# Mutating a nanobody against a ubiquitin-like domain

The target is a ubiquitin-like domain-containing protein from Saprospirales, possibly just one domain of it: MSTNSEVINITVRIMPSGDELEVELPIYSTGREIKEELLTAEVAPRTDPEGQPYVYDLIFKRKNMPIGDNKTLFDLEIENGDTLYLAPRLVPGTF

The starting binder is a nanobody: QVQLVESGGGLVQPGRSLRLSCAASGYTISSGPNAWYRQAPGKQRELVASISSRGIKIYADSVKGRFTISRDNGKNTVYLQMNSLKPEDTAVYYCNVDSGKYWGQGTQVTVSS

Computed backbone of the complex, before any changes:
């Protein structure tokens, strides 16, 4: 395999707001890289209202599975037009 | 010292195009993420588009399919191609580099009949 990268266009839906972003990225981008760039672009809050950092997961909608930090879009067979969710992990309530 | 100079703004009619440029000096744009933000009067600044050092491009839903971010490393310049402009795109557009550390002074885009 001599080809190093191909770009695809996906939608990222920010949870819980439901805001959607168009993301164009190399198919060999990893879950970690995608999360880092989304947070750098400030499209989701880094901290909850109490000042605690959110931990985000990327979730591949079509197969309903999380994207591991070291997995690429190529590994998961993600295609143009697929949707990923950027979702904060639920923190156990201290109600 | 880092300087960012935006240009290319102006008054245009709906449906027209503009291309914004952000020329950087004192900072190599390929070394970090670059972005365009906009702020309309009375509103909070919002992301329009970003491009990472690794080539990941992110677009706000409101501009997808109409705007394209790019850069020319040889000219150390970031671009925003804005097609099919709408009155809702009226704002001051700011370029930003190094994850929000450096900002330009802004260029006004006004879309009005």
């Amino acid at each position: 395999m001599s080809t190093n990268s191909e770009v695809i266009n996906i939608t990222v839906r920010i949870m819980p707001s439901g805001d959607e972003l168009e993301v164009e990225l190399p198919i060999y981008s990893t879950g970690r890289e995608i999360k880092e760039e989304l947070l750098t672009a400030e499209v989701a809050p880094r901290t909850d209202p109490e000042g605690q950092p959110y931990v985000y997961d990327l979730i591949f909608k079509r197969k309903n599975m999380p994207i591991g930090d070291n997995k690429t879009l190529f590994d998961l067979e993600i295609e143009n037009g697929d949707t990923l969710y950027l979702a904060p992990r639920l923190v156990p309530g201290t109600f | 010292q880092v300087q960012l100079v935006e240009s290319g703004g102006g008054l245009v009619q709906p449906g027209r195009s503009l291309r914004l440029s952000c020329a950087a000096s004192g900072y190599t744009i390929s070394s970090g993420p670059n972005a365009w933000y906009r702020q309309a009067p009375g509103k909070q600044r919002e992301l329009v588009a970003s491009i990472s050092s690794r080539g990941i491009k992110i677009y706000a839903d409101s501009v997808k399919g109409r705007f394209t971010i790019s850069r020319d490393n040889g000219k150390n310049t970031v671009y925003l191609q804005m097609n099919s402009l709408k009155p809702e795109d009226t704002a001051v557009y700011y370029c930003n580099v190094d994850s929000g550390k450096y900002w330009g002074q802004g260029t006004q885009v006004t879309v009005s009949s």

The site pairs a target strand, Glu20 to Pro26, with a helix bearing Glu33, Glu37, Leu38, Thr40 and Ala41. Its glutamates surround a hydrophobic patch formed by Leu21, Val23, Leu25 and Leu38. The nanobody meets it mainly through CDR2, whose backbone hydrogen-bonds to the strand.

All structures and binding outcomes here come from computation, with nothing measured. Residues are numbered sequentially along each chain, without an antibody numbering scheme. Every mutation is in the nanobody, and each mutant is compared with the baseline, the best design so far.

## 1. Ser52→Asp, Arg54→Leu, Tyr59→Leu

In CDR2, Ser52 rests against target Glu37, Arg54 forms a salt bridge with Glu33, and Tyr59 shares a backbone hydrogen bond with Glu22. What happens when all three change?

Result: The modelled interface deteriorates sharply. Leu59 keeps the backbone bond, but Leu54 cannot form the salt bridge, and Asp52 puts negative charge beside target Glu37. The charge changes probably outweigh new contacts made by nanobody Leu47 and Ser50.

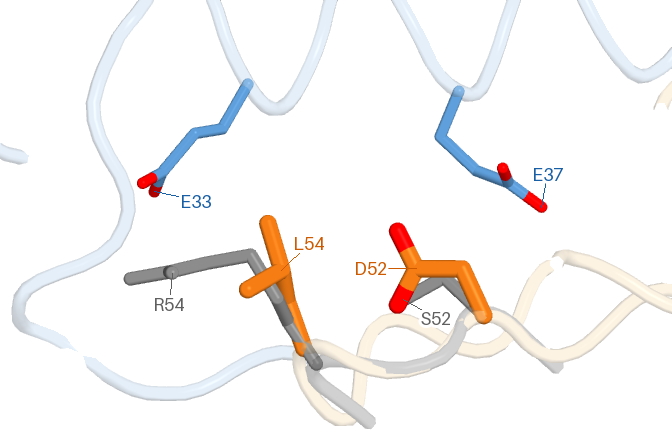
Arg54→Leu and Ser52→Asp near Glu33 and Glu37, with old side chains gray, new ones orange and target residues blue. Throughout, dashed lines are the polar contacts of just the one model drawn; some don't hold up in repeat predictions, and the text doesn't count them.

## 2. Ser52→Thr, Ile56→Leu, Tyr59→Gly

Ser52 and Ile56 both touch target Glu37, Ile56 also reaches Leu25, and Tyr59 pairs with the strand. How does this mutant fare?

Result: The predicted effect is strongly negative, and no reliable binding pose emerges. Glycine may loosen the strand pairing, or the reshaped side chains may fit poorly; the causes cannot be separated.

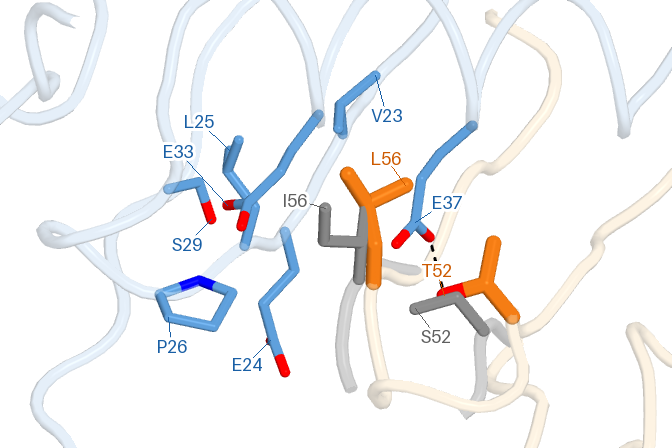
Ile56→Leu and Ser52→Thr with target Leu25, Glu33 and Glu37.

## 3. Pro33→Leu

Pro33, in CDR1, lies against Thr40 of the target helix. What does leucine do here?

Result: It is predicted to be tolerated, with no clear gain, so the baseline stays. Leu33 reaches target Ala41 as well as Thr40, and nanobody Ser52 gains a hydrogen bond to Glu37. These additions apparently count for little.

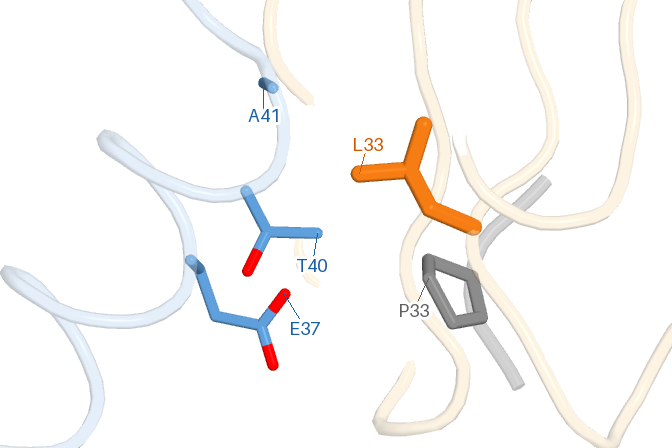
Pro33→Leu beside target Glu37, Thr40 and Ala41.

## 4. Thr28→Asp, Ser99→Asn, Gly100→Gln

Thr28 in CDR1 and Gly100 in CDR3 have no consistent target contact, while Ser99 grazes target Thr40. Do larger or charged polar residues matter here?

Result: The modelled interface is essentially unchanged in quality. Asn99 settles against target Thr40 and Gln100 against Glu42, while Asp28 stays clear. These contacts lie at the rim, which may explain their small effect.

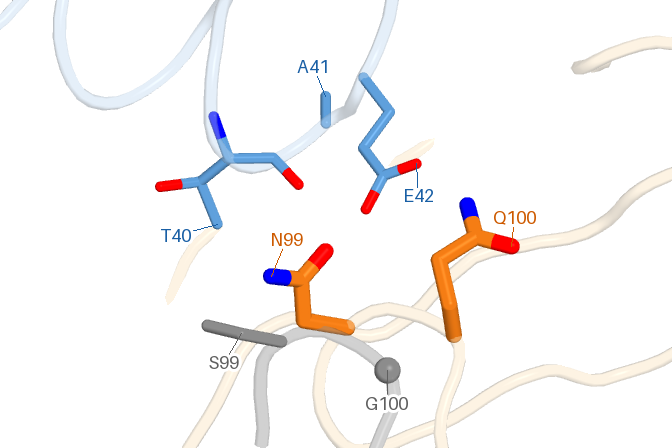
Ser99→Asn and Gly100→Gln near target Thr40, Ala41 and Glu42.

## 5. Ser50→Leu, Gly55→Lys, Ile58→Val

Ser50 brushes target Ala41, and Gly55 skims Glu24 and Pro26. Ile58 sits among Leu21, Val23, Glu37 and Leu38. What is the combined effect?

Result: The mutations are predicted to impair binding. Leu50 presses against target Ala41, Lys55 finds no salt bridge, and Val58 loses contact with Glu37. Valine may fill the patch less well, or Leu50 may crowd the helix.

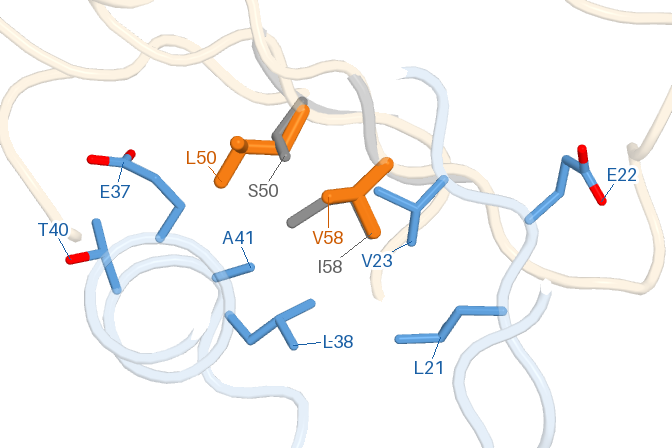
Ile58→Val and Ser50→Leu with target Leu21, Val23, Glu37, Leu38 and Ala41.

## 6. Thr28→Asp, Ser31→Leu, Pro33→Leu

Of these CDR1 residues, only Pro33 steadily touches the target, at Thr40. Does changing them together make a difference?

Result: The predicted effect is neutral. Leu33 again adds target Ala41, and nanobody Ser52 again hydrogen-bonds to Glu37. Asp28 and Leu31 make no lasting contact, probably why this resembles Pro33→Leu alone.

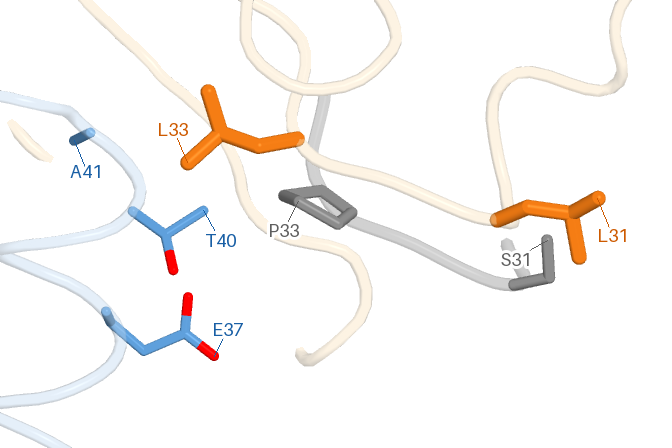
Pro33→Leu and Ser31→Leu, shown with target Glu37, Thr40 and Ala41.

## 7. Ile56→Lys, Lys57→Asp, Tyr59→Lys

Ile56 contacts target Leu25 and Glu37. Lys57 holds Glu24 by both a backbone bond and a salt bridge, and Tyr59 bonds to the Glu22 backbone. How does the site take this arrangement of charges?

Result: It is predicted to be highly damaging, leaving no dependable pose. Asp57 would face target Glu24 with a like charge, and Lys56 would bring charge to hydrophobic Leu25. Either could defeat the added lysines' general attraction to an acidic surface.

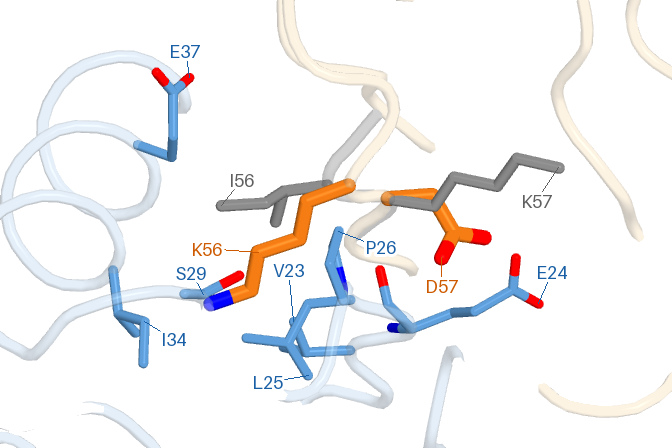
Ile56→Lys and Lys57→Asp laid onto the baseline pose, near target Glu24, Leu25 and Glu37.

## 8. Ser52→His, Ile56→Leu, Ile58→His

All three residues touch target Glu37, and the isoleucines also cover the hydrophobic patch. What follows from two histidines and a leucine?

Result: The modelled interface deteriorates severely, and the nanobody cannot be placed with confidence. A polar ring at 58 probably suits target Leu21, Val23 and Leu38 poorly, while His52 may be too bulky beside the helix.

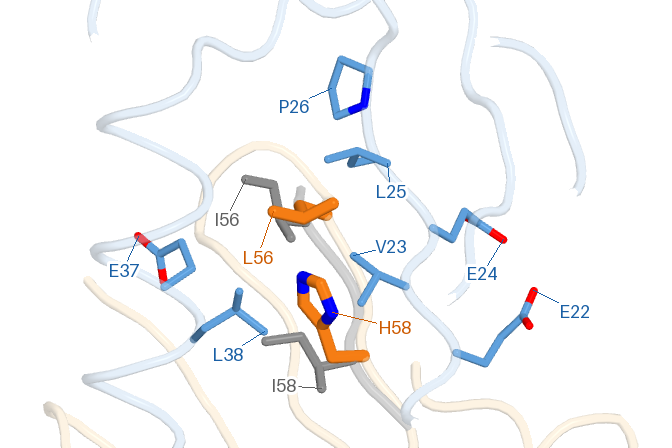
Ile58→His and Ile56→Leu overlaid on the baseline pose, with target Val23, Leu25, Glu37 and Leu38.

## 9. Ser50→Leu, Arg54→Asp, Ile58→Leu

Ser50 lightly touches target Ala41, Arg54 pairs with Glu33, and Ile58 occupies the hydrophobic patch. Where does this combination lead?

Result: It is predicted to diminish binding greatly, with no trustworthy pose. Asp54 would turn attraction to the acidic helix into repulsion, a plausible cause, though either leucine may contribute.

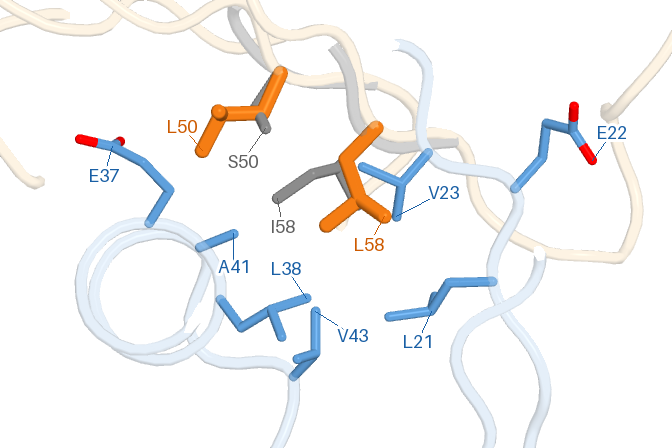
Ile58→Leu and Ser50→Leu set on the baseline pose, near target Leu21, Val23, Leu38 and Ala41.

## 10. Ile56→Ala

Ile56 spans target Leu25 on the strand and Glu37 on the helix. What does shortening it do?

Result: The predicted effect is negative. Ala56 still touches target Glu37 but loses Leu25, and a new hydrogen bond from nanobody Ser52 to Glu37 does not compensate. This single mutation suggests that hydrophobic contact with Leu25 matters.

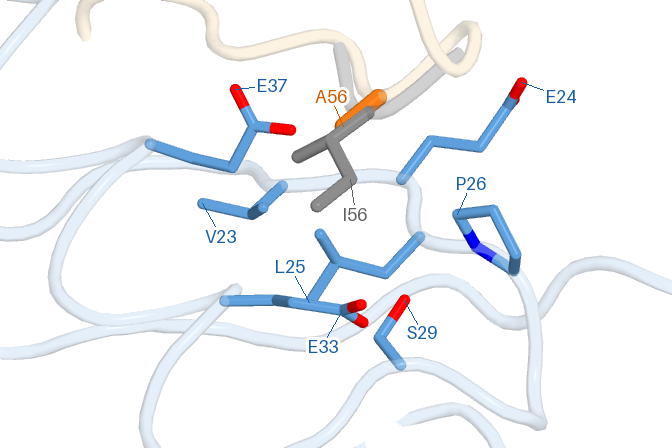
Ile56→Ala with target Val23, Leu25, Glu33 and Glu37.

## 11. Gly55→Asp

Gly55 makes only glancing contact with target Glu24 and Pro26. How does aspartate fare here?

Result: The mutation is predicted to improve binding, and this mutant becomes the baseline. Asp55 merely skims target Glu24, Leu25 and Pro26, so its contacts do not explain the gain. It might steady the CDR2 turn, a setting that often suits aspartate.

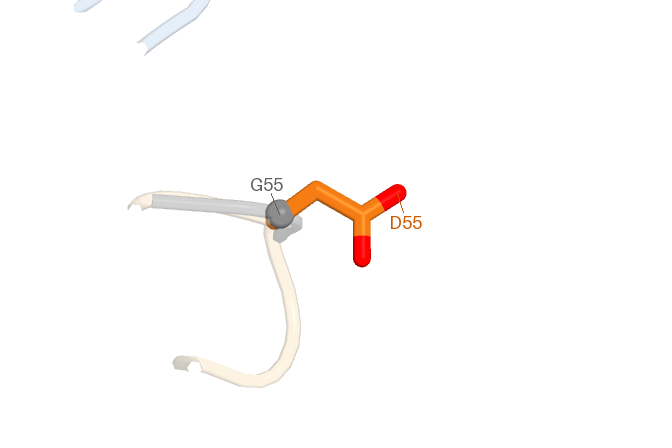
Gly55→Asp, with no target residue close enough to be drawn.

## 12. Pro33→Leu

Pro33 still rests on target Thr40. What does leucine do now that the nanobody carries Asp55?

Result: Predicted binding stays about level, and the baseline is kept. Leu33 adds target Ala41, and nanobody Arg54 gains a salt bridge with Glu36. Meanwhile Tyr37 loses its hydrogen bond to the target's Ala41 backbone, and Ile56 and Ile58 slip off target Glu33 and Glu37, respectively. Gains and losses seem to cancel.

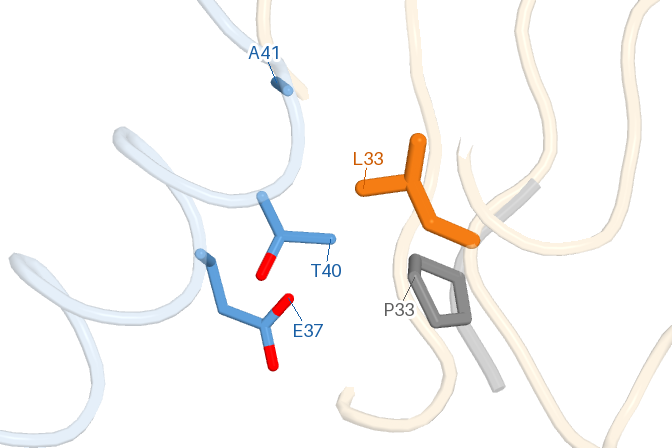
Pro33→Leu in the Asp55 design, beside target Glu37, Thr40 and Ala41.

## 13. Pro33→Leu, Ile56→Val, Ser99→Asn

Pro33 touches target Thr40, which Ser99 only grazes. In this baseline, Ile56 contacts Leu25, Glu33, Ile34 and Glu37. What do these mutations do together?

Result: The modelled interface improves, and all three are carried into a new baseline. Leu33 covers target Thr40 and Ala41, Val56 retains Leu25 and Glu37, and Asn99 remains marginal. Target Glu37 gains a hydrogen bond from Ser52 and a salt bridge from Arg54, which no longer rests on Glu33. Nanobody Tyr59 now leans on Glu22, while Tyr37 loses its bond to Ala41.

Valine may let the loop settle around target Glu37 without giving up Leu25. It is never tested alone, however, so the credit belongs to the combination.

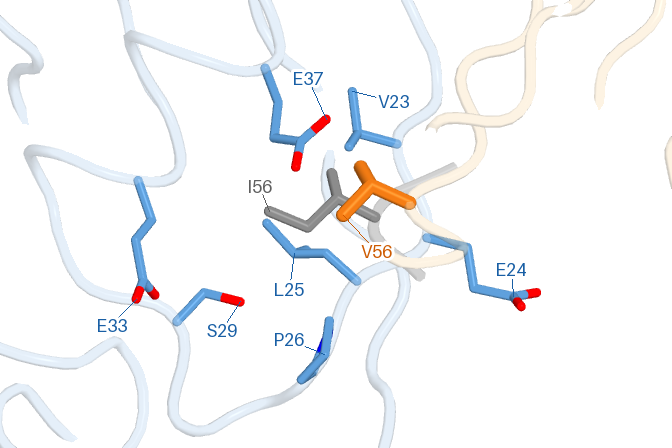
Ile56→Val with target Val23, Leu25, Glu33 and Glu37.

## 14. Ser50→Ala, Arg54→Pro, Lys57→Glu

Ser50 brushes target Ala41, while Arg54 and Lys57 form salt bridges with Glu37 and Glu24. How does the interface respond?

Result: The mutations are predicted to be severely damaging, and no convincing pose is found. Neither salt bridge could survive, Glu57 would likely repel target Glu24, and proline may distort the loop.

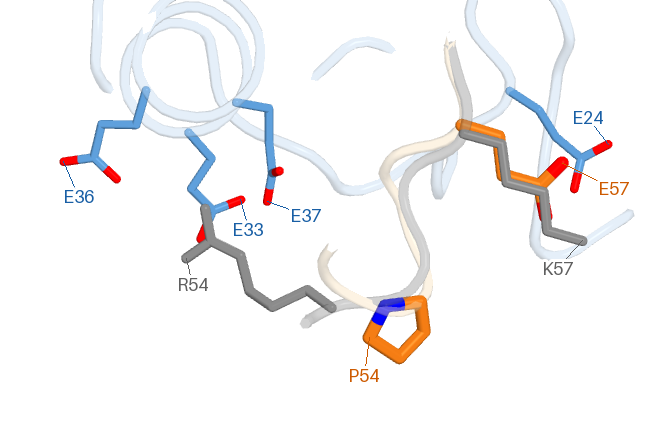
Lys57→Glu and Arg54→Pro placed on the baseline pose, with target Glu24, Glu33, Glu36 and Glu37.

## 15. Ser50→Val, Ser52→Ala, Val56→Glu

Ser50 lies just within reach of target Ala41, Ser52 hydrogen-bonds to Glu37, and Val56 contacts Leu25 and Glu37. What comes of replacing them?

Result: Predicted binding falls steeply, and the pose becomes uncertain. Ala52 lacks the bonding hydroxyl, and Glu56 would put negative charge between target Leu25 and Glu37, probably suiting neither.

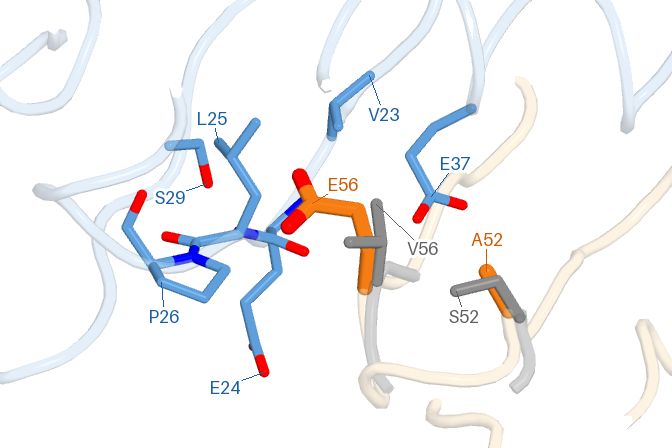
Val56→Glu and Ser52→Ala superimposed on the baseline pose, near target Glu24, Leu25 and Glu37.

## 16. Ser50→Phe, Arg54→His, Tyr59→Asn

Ser50 grazes target Ala41, Arg54 pairs with Glu37, and Tyr59 meets Glu22 through both packing and a backbone bond. What is the effect here?

Result: The mutant is predicted to impair binding greatly. Phe50 contacts target Thr40 and Ala41, and Asn59 keeps the backbone bond and adds another hydrogen bond to Glu22. Yet His54 hardly reaches Glu37, nanobody Lys57 loses its salt bridge with Glu24, and Leu33 leaves Ala41. The bulky phenylalanine may shift the binder, and the lost salt bridges probably outweigh the new contacts.

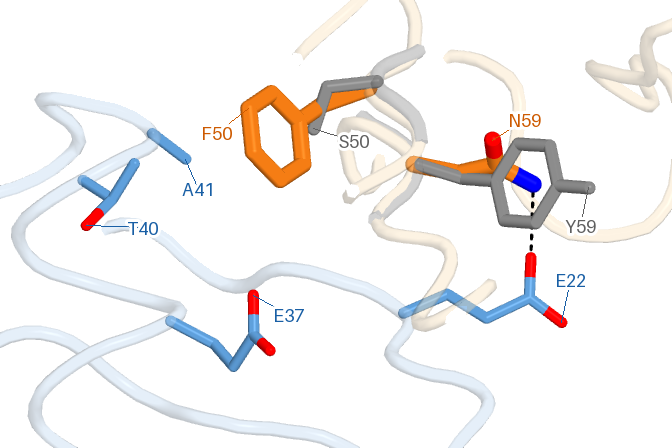
Tyr59→Asn and Ser50→Phe with target Glu22, Glu37, Thr40 and Ala41.

## What does this target want from a binder?

The best design is mutant 13, carrying Pro33→Leu, Gly55→Asp, Ile56→Val and Ser99→Asn: QVQLVESGGGLVQPGRSLRLSCAASGYTISSGLNAWYRQAPGKQRELVASISSRDVKIYADSVKGRFTISRDNGKNTVYLQMNSLKPEDTAVYYCNVDNGKYWGQGTQVTVSS

Its interface is modelled with confidence, and it is predicted to bind far better than the starting nanobody.

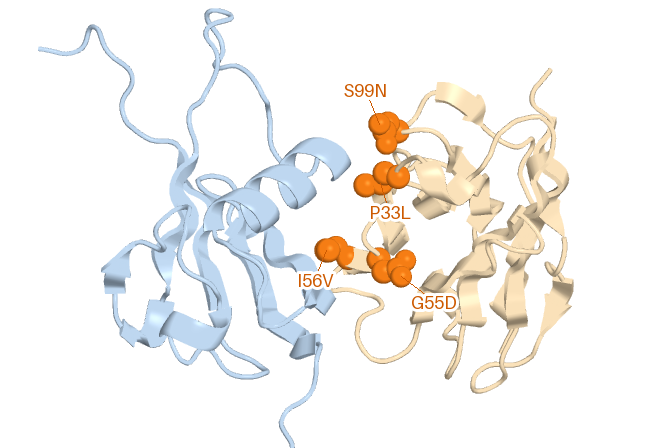
The final complex, with the target pale blue, the binder pale orange and side chains that differ from the start as orange spheres.

The predictions favor a CDR2 that pairs with the target strand, through the backbones of Lys57 and Tyr59 at target Glu24 and Glu22. They favor branched hydrophobic residues over the patch: valine or isoleucine at 56 against target Leu25, and Ile58 against Leu21 and Val23. Around these, positive Arg54 and Lys57 complement target Glu37 and Glu24, and small, polar Ser52 hydrogen-bonds to Glu37. Aspartate is favored over glycine at 55, for reasons the contacts leave open. The tested CDR1 and CDR3 mutations make little difference unless joined by Val56.

The predictions argue against shrinking 56 to alanine. They also disfavor mutants with acidic residues at 52, 54, 56 or 57, polar or charged residues over the hydrophobic patch, bulk at 50, or a replacement for Tyr59. Those warnings come from combined mutations, so each position's share remains uncertain.